# Reading the interface of a minibinder for vibriobactin-specific isochorismatase

Target, an actinomycete vibriobactin-specific isochorismatase: MTEHAGDTHDPRDTWLRPKMHGPTRNGMALLIIDMQNAYFENPALAAVLPALLEHANELIRAARAAGRPVILVRTVHARDRSTWTLNMLDDDEGFAFPGTEQAAYVEGLQVGDAADIGKTRDNAFHGTRLREVIVELGVRHLLIGGVSTHSCVAQTAMAAFAEDLHVAIAGDVIASENPYLSEAALTFLSEEMRQPVLDQDSCLELLRG

Starting binder, 70 residues: MARLRRKVKRAKERVRKFFGRLLRKVMYGFQEIAAETGLAKEVGKALEKTRKKIKKVENKILDALDKLVE

Folding the sequences together gives this model.
């Protein structure tokens, strides 16, 4: 008999006092999106990379110490244009091709044995095995970080909501080159989908559970 | 005592949210300078020094709140 049969599901209550027990310590994964060289060619993002990397690695270490899965996602496009978005086709310009420096994770990211998922759209669930990995791991909660806040991070968080996943956003592990869109996205996620933006200490408490 | 601890917990949450938003706004200002000048490393170093000072102020406030239930 499970002692949790009939428990109510309040996403905010879960994030405010999570108890992380069970098979993957258990039901929470750290998801880090697009920490790749391509995106940090932009000076606005490059300026925040050292702090972003330090904070990302701190969360990675905490997740591993607590036995929680770490899932890394990166954008990789085919040179033959078969994966290119409509805008890339219009511009006749691709990026992050396999085996290039652009596609590589930034130097110093503690990749280790983390799951490594390639994507070709902003939404990390689109056309990838992310959903299947999450189900196989028994994950119901995601702590999401990466770049850019207003695009890949936001779209993935919205898609996670549609997959009935609980989400928190790692506020010190996100960055955007567009402050207006970033704040709008975070407001939308927190108010409409109740996906809170957590500071680093709160993220660490959550992971260490 | 339990009511006071809950009130302190909520106050700390408000402080953390306030400083979280403040730090993002500060970061945006520095990022704009980096975008305009191309000086990503220099601007990033200045941002990091500023962030540490702001975090220190936040921590002093959180510590003071903790003393209320000490």
């Amino acid at each position: 008999m499970t002692e949790h049969a009939g428990d109510t599901h309040d996403p905010r209550d879960t994030w405010l006092r999570p108890k992380m027990h069970g098979p993957t310590r258990n039901g929470m994964a750290l998801l880090i999106i697009d920490m790749q060289n391509a995106y940090f060619e932009n000076p606005a993002l490059a300026a925040v990379l050292p702090a972003l990397l330090e904070h990302a690695n701190e969360l990675i270490r905490a997740a591993r110490a607590a036995g929680r899965p770490v899932i890394l996602v990166r954008t990789v496009h085919a040179r033959d244009r078969s994966t290119w978005t409509l805008n890339m086709l219009d511009d006749d310009e691709g990026f992050a091709f396999p085996g290039t420096e652009q596609a590589a994770y930034v130097e110093g990211l503690q990749v280790g044995d983390a799951a490594d998922i390639g994507k070709t759209r902003d939404n990390a669930f689109h056309g990838t095995r992310l959903r299947e990995v999450i189900v196989e791991l028994g994950v119901r909660h995601l702590l999401i970080g990466g770049v850019s806040t207003h695009s890949c991070v936001a779209q993935t968080a919205m898609a996670a909501f549609a997959e009935d996943l609980h989400v928190a956003i790692a506020g010190d592990v996100i960055a955007s080159e567009n402050p207006y869109l970033s704040e709008a996205a975070l407001t939308f996620l927190s108010e409409e989908m109740r996906q809170p933006v957590l500071d680093q200490d709160s993220c660490l408490e959550l992971l260490r559970g | 005592m339990a009511r006071l601890r809950r009130k302190v917990k909520r106050a700390k949450e408000r402080v953390r949210k306030f400083f979280g938003r403040l730090l993002r706004k500060v970061m945006y200002g520095f990022q704009e300078i980096a975008a305009e000048t191309g000086l990503a490393k220099e601007v990033g170093k200045a941002l990091e020094k500023t962030r540490k000072k702001i975090k220190k102020v936040e921590n002093k406030i959180l510590d003071a709140l903790d003393k209320l239930v000490e």

Two binder helices meet a target site that combines a largely nonpolar stretch, Pro43 to Ala51, with an acid-rich surface including Asp172, Glu183 and Asp199. All structures and binding outcomes here come from computation, and none has been measured. Each mutant alters the template, the best binder so far.

## Both helices and the surface around target Glu183

What does Y28F/A40G do? Tyr28 packs against target Pro179 and Glu183 and hydrogen-bonds to Ser182 and Glu183. Ala40 rests on target Pro43, Ala46 and Ala47.

Result: Predicted affinity is much lower. Phe28 holds no steady contact, Gly40 only grazes its patch, and Arg24 loses its salt bridge to target Glu183. The missing hydroxyl, the flexible glycine or both may be responsible.

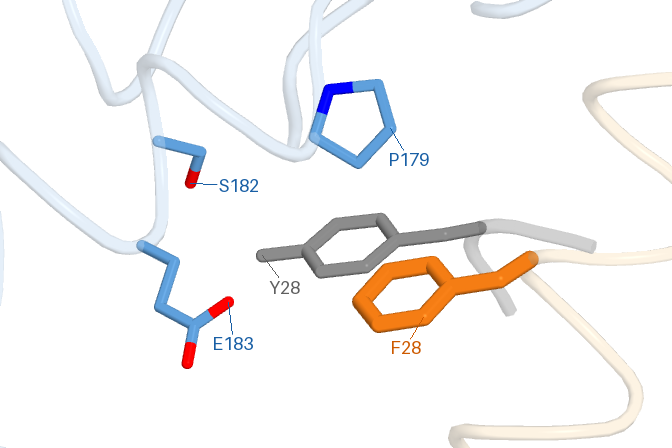
Y28F beside target Pro179, Ser182 and Glu183, with the old side chain gray, the new one orange and target residues blue. Only one of the repeated predictions is pictured each time, with dashes for its possible hydrogen bonds; the description keeps to bonds found in a majority of the models.

How does K17Q fare? Lys17, on helix 1, has no lasting target contact.

Result: Predicted affinity is essentially unchanged. Gln17 merely brushes target Arg12, suggesting a peripheral position.

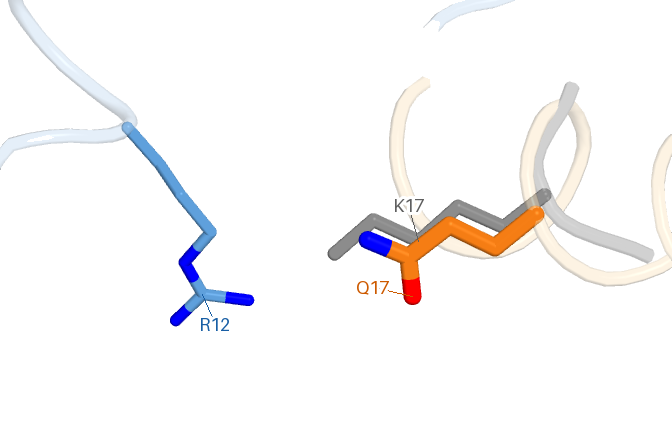
K17Q with target Arg12.

What about Y28D/E48D? Tyr28 hydrogen-bonds to target Ser182 and Glu183, while Glu48, on helix 2, lies near the like-charged target Glu54.

Result: The predicted effect is strongly negative, and no reliable pose emerges. Plausibly, Asp28 gives up the ring's packing and repels target Glu183, though E48D may contribute.

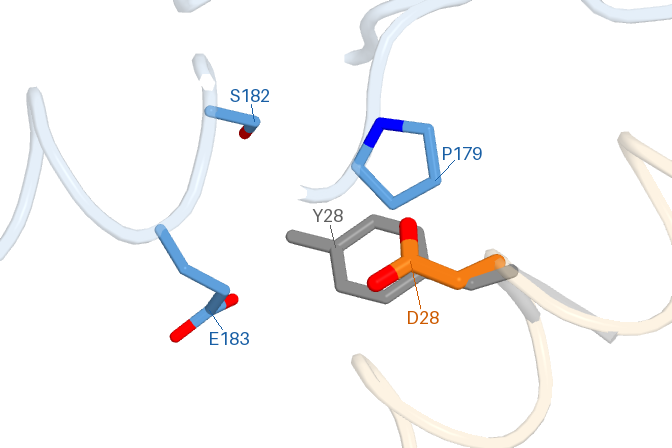
Y28D overlaid on the template's pose, with target Pro179, Ser182 and Glu183.

What happens with K55E/E58P? Lys55 skims target Asp199 and Asp201, and Glu58 sits close to the same Asp199.

Result: The predicted effect is neutral. Neither new residue engages the target steadily. Proline usually disrupts helices, and the contacts do not explain why it is tolerated.

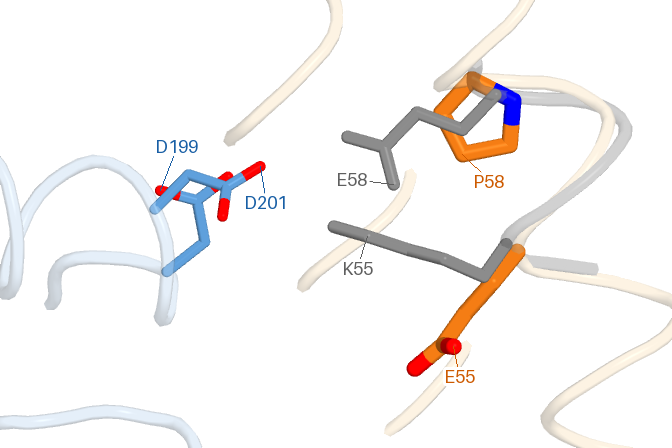
K55E/E58P with target Asp199 and Asp201.

How does R24S/R51K compare? Arg24 forms a salt bridge with target Glu183 and packs against Leu186. Arg51 lightly touches target Ala51, His55 and Asp172.

Result: Predicted affinity is lower. Ser24 makes no stable contact, and Lys51 only grazes target Ala51. Tyr28 also loses target Glu183, and Arg16 its bridge to target Asp199, so Arg24 may steady neighboring contacts.

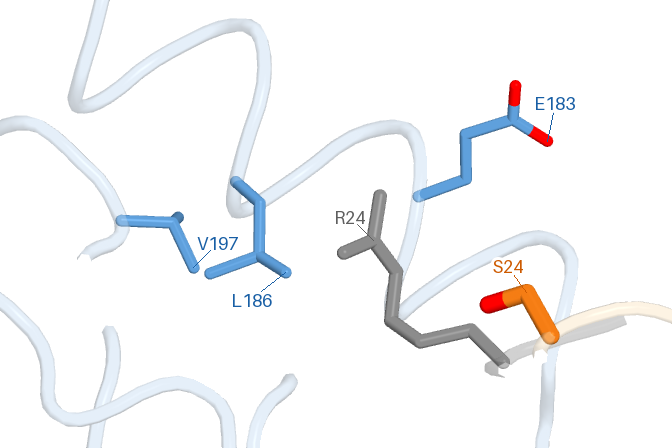
R24S with target Glu183, Leu186 and Val197.

What follows from R24W/Q31Y? Arg24 pairs with target Glu183. Gln31 packs against target Ala44 and Val48 and hydrogen-bonds to the backbone of Ala44 and Ser176.

Result: Predicted affinity is far lower, with no dependable pose. Tryptophan cannot form the salt bridge, and either ring might crowd the interface.

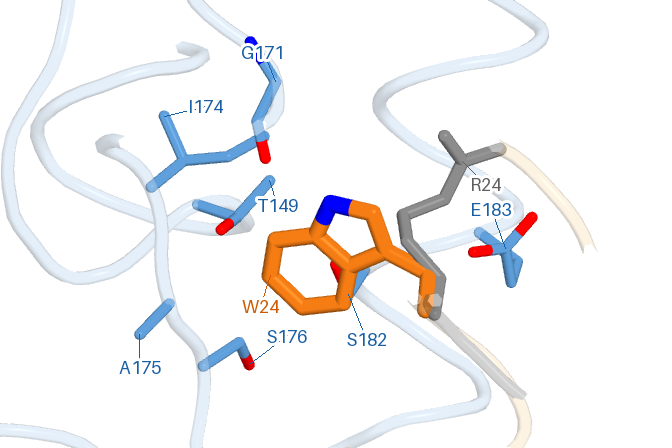
R24W overlaid on the template's pose, with target residues including Ile174, Ser182 and Glu183.

And K7I/Y28L? Lys7 has no steady target partner, whereas Tyr28 meets target Pro179, Ser182 and Glu183.

Result: The predicted effect is sharply negative. Ile7 stays uninvolved, and Leu28 keeps only target Pro179. Together with the phenylalanine and aspartate mutants, this suggests that both tyrosine's ring and its hydroxyl matter.

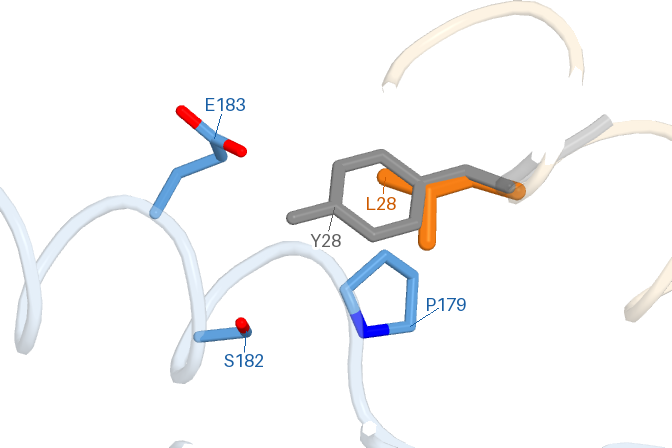
Y28L with target Pro179, Ser182 and Glu183.

## Around target Pro43 to Val48

What does L23K/Q31M bring? Leu23 makes no regular target contact. Gln31 lies against target Ala44 and Val48, with hydrogen bonds to the target backbone.

Result: Predicted affinity is higher, and this mutant becomes the template. Lys23 forms a salt bridge with target Asp172, and Met31 packs against target Ala44, Leu45, Val48, Ser176 and Glu177. Lys55 also gains a bridge to target Asp201. Added charge pairing and broader packing by flexible methionine could each help.

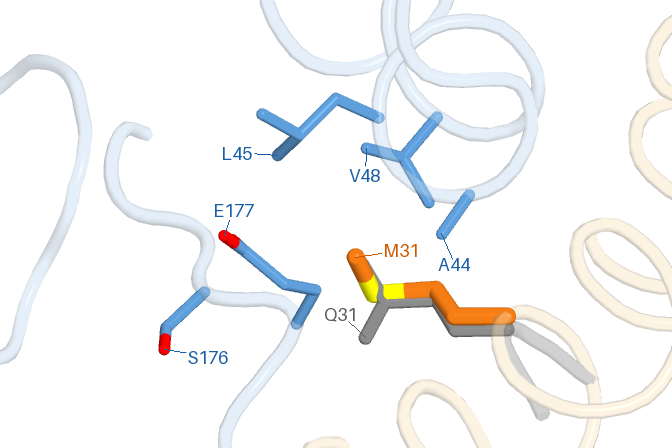
Q31M with target Ala44, Leu45, Val48, Ser176 and Glu177.

Where does A35V/K55Q lead? Ala35 just reaches target Pro43 and Ala44, and Lys55 now pairs with target Asp201.

Result: The predicted effect is negative. Val35 packs against both neighbors, but Gln55 lacks a steady partner and Met31 loses target Glu177. The broken bridge may matter, which would fit K55E being tolerated before it formed. Valine also suits helices less well than alanine.

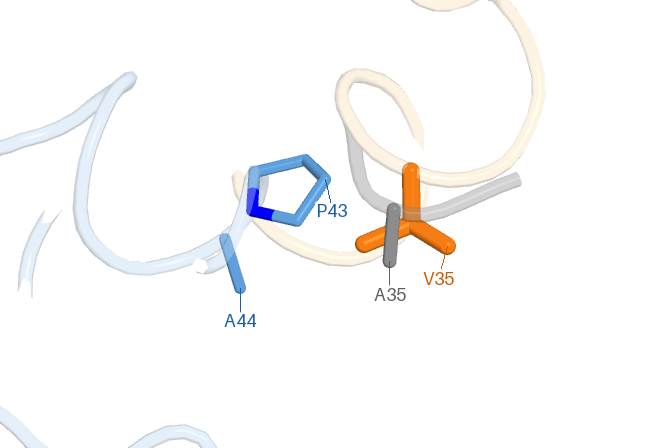
A35V with target Pro43 and Ala44.

How does A40Y/E58Q perform? Ala40 covers target Pro43, Ala46 and Ala47, while Glu58 faces the like charge of target Asp199.

Result: This pair gives higher predicted affinity and is carried forward. Tyr40 packs on the same patch, probably burying more nonpolar surface, and Gln58 trades repulsion for a hydrogen bond to target Asp199. Their contributions cannot be separated.

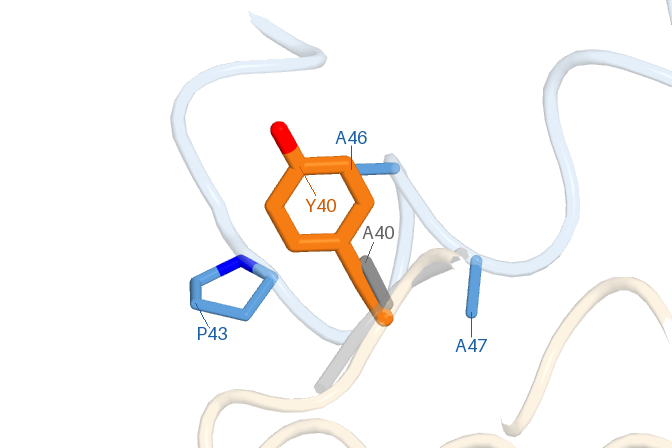
A40Y with target Pro43, Ala46 and Ala47.

## Target Asp199, Asp172 and their surroundings

What does E13N/R16D change? Glu13 has no consistent target contact. Arg16 packs against target Asp199 and forms a salt bridge with it.

Result: Predicted affinity is much lower. Asn13 remains unengaged, while Asp16 places a negative charge beside target Asp199. Turning attraction into repulsion is the likely cause.

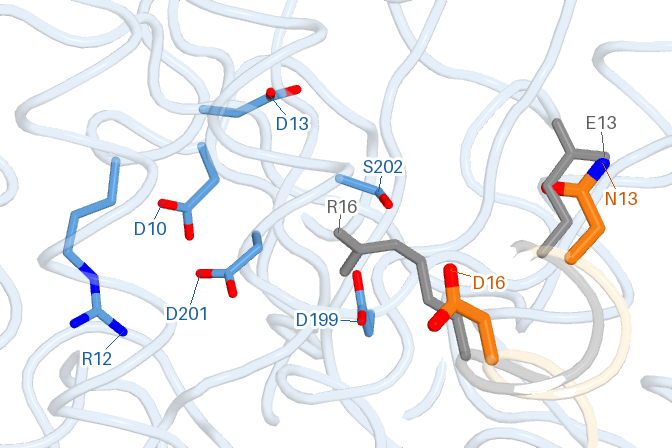
E13N/R16D with target residues including Arg12, Asp199 and Asp201.

What comes of E13Q/R51D? Glu13 has no steady partner, while Arg51 in this template forms a salt bridge with target Asp172.

Result: Predicted affinity stays about level. Neither Gln13 nor Asp51 holds a target contact. The bridge appears dispensable, perhaps because Lys23 also pairs with target Asp172.

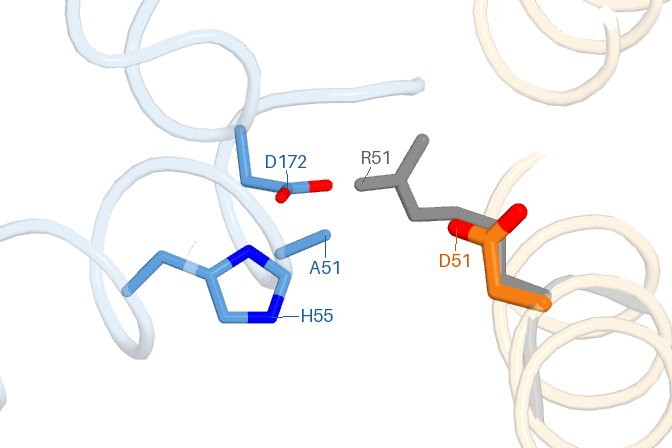
R51D with target Ala51, His55 and Asp172.

What is the effect of L47Y? Leu47, on helix 2, packs against target Val48.

Result: The predicted effect is positive, making this the new template. Tyr47 spans target Val48 and Ala51, and Arg51 gains packing on target His55 and Asp172, though Met27 loses target Val48. The broader ring probably covers this nonpolar surface more fully.

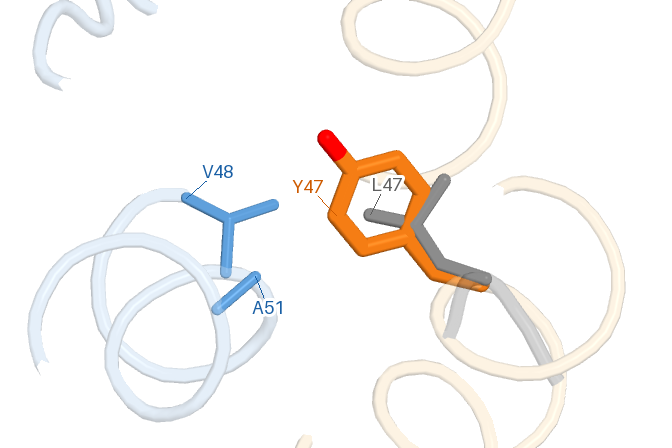
L47Y with target Val48 and Ala51.

## Target Glu183 and its neighbors

How does R24L/A34L behave? Arg24 contacts target Glu183 and Leu186, and Ala34 grazes target Pro43, Ala44 and Ala47.

Result: Predicted affinity is far lower, and the pose is uncertain. Leu24 cannot pair with the acid, and Leu34 may be too bulky.

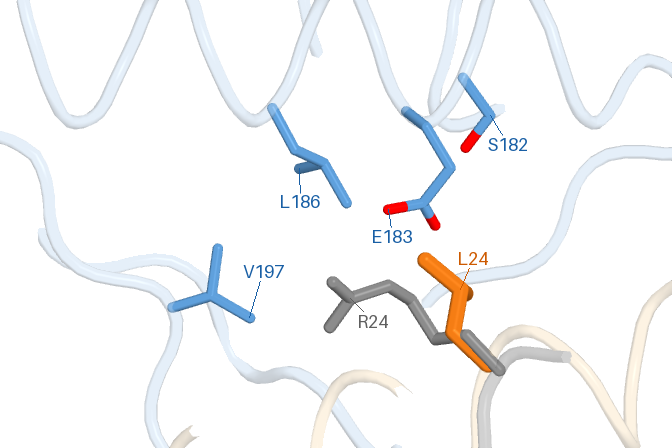
R24L overlaid on the template's pose, with target Ser182, Glu183, Leu186 and Val197.

What does R16A/R24Q do? Arg16 and Arg24 form salt bridges with target Asp199 and Glu183, respectively.

Result: The predicted effect is strongly negative. Ala16 hardly reaches target Asp199, Gln24 hydrogen-bonds to the backbone of target Gly171, and Tyr28 loses target Glu183. One new hydrogen bond apparently cannot replace two charge pairs.

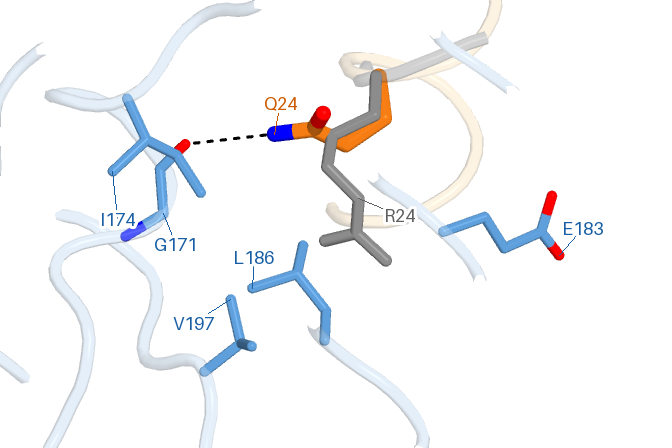
R24Q with target residues including Gly171, Glu183 and Leu186.

## What the target wants

The best design carries L23K/Q31M/A40Y/L47Y/E58Q. Its predicted affinity is far higher than the starting binder's, and its interface is modelled confidently.

Final sequence: MARLRRKVKRAKERVRKFFGRLKRKVMYGFMEIAAETGLYKEVGKAYEKTRKKIKKVQNKILDALDKLVE

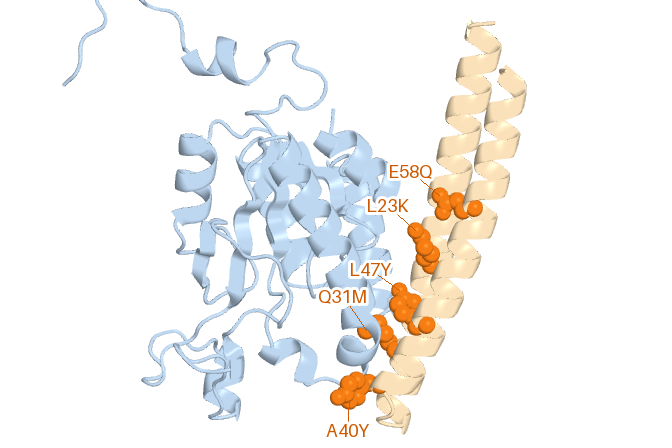
The final complex, with the target pale blue, the binder pale orange and side chains that differ from the start as orange spheres.

The predictions favor long, positive side chains facing the target's acids: binder Arg16 at Asp199 and Arg24 at Glu183, with Lys23 at Asp172 and Lys55 at Asp201 as likely supports. They also favor binder Tyr28, which both packs and hydrogen-bonds, and neutral, polar Gln58 beside target Asp199.

Along the target's nonpolar stretch, they favor flexible Met31 and aromatic Tyr40 and Tyr47 on the binder. Of the retained mutations, only L47Y is tested alone.

Binder positions 13, 17 and 51 appear tolerant. The predictions argue against replacing Arg16, Arg24 or Tyr28, particularly with an acid at 16 or 28, and suggest caution with added bulk at 34 and 35.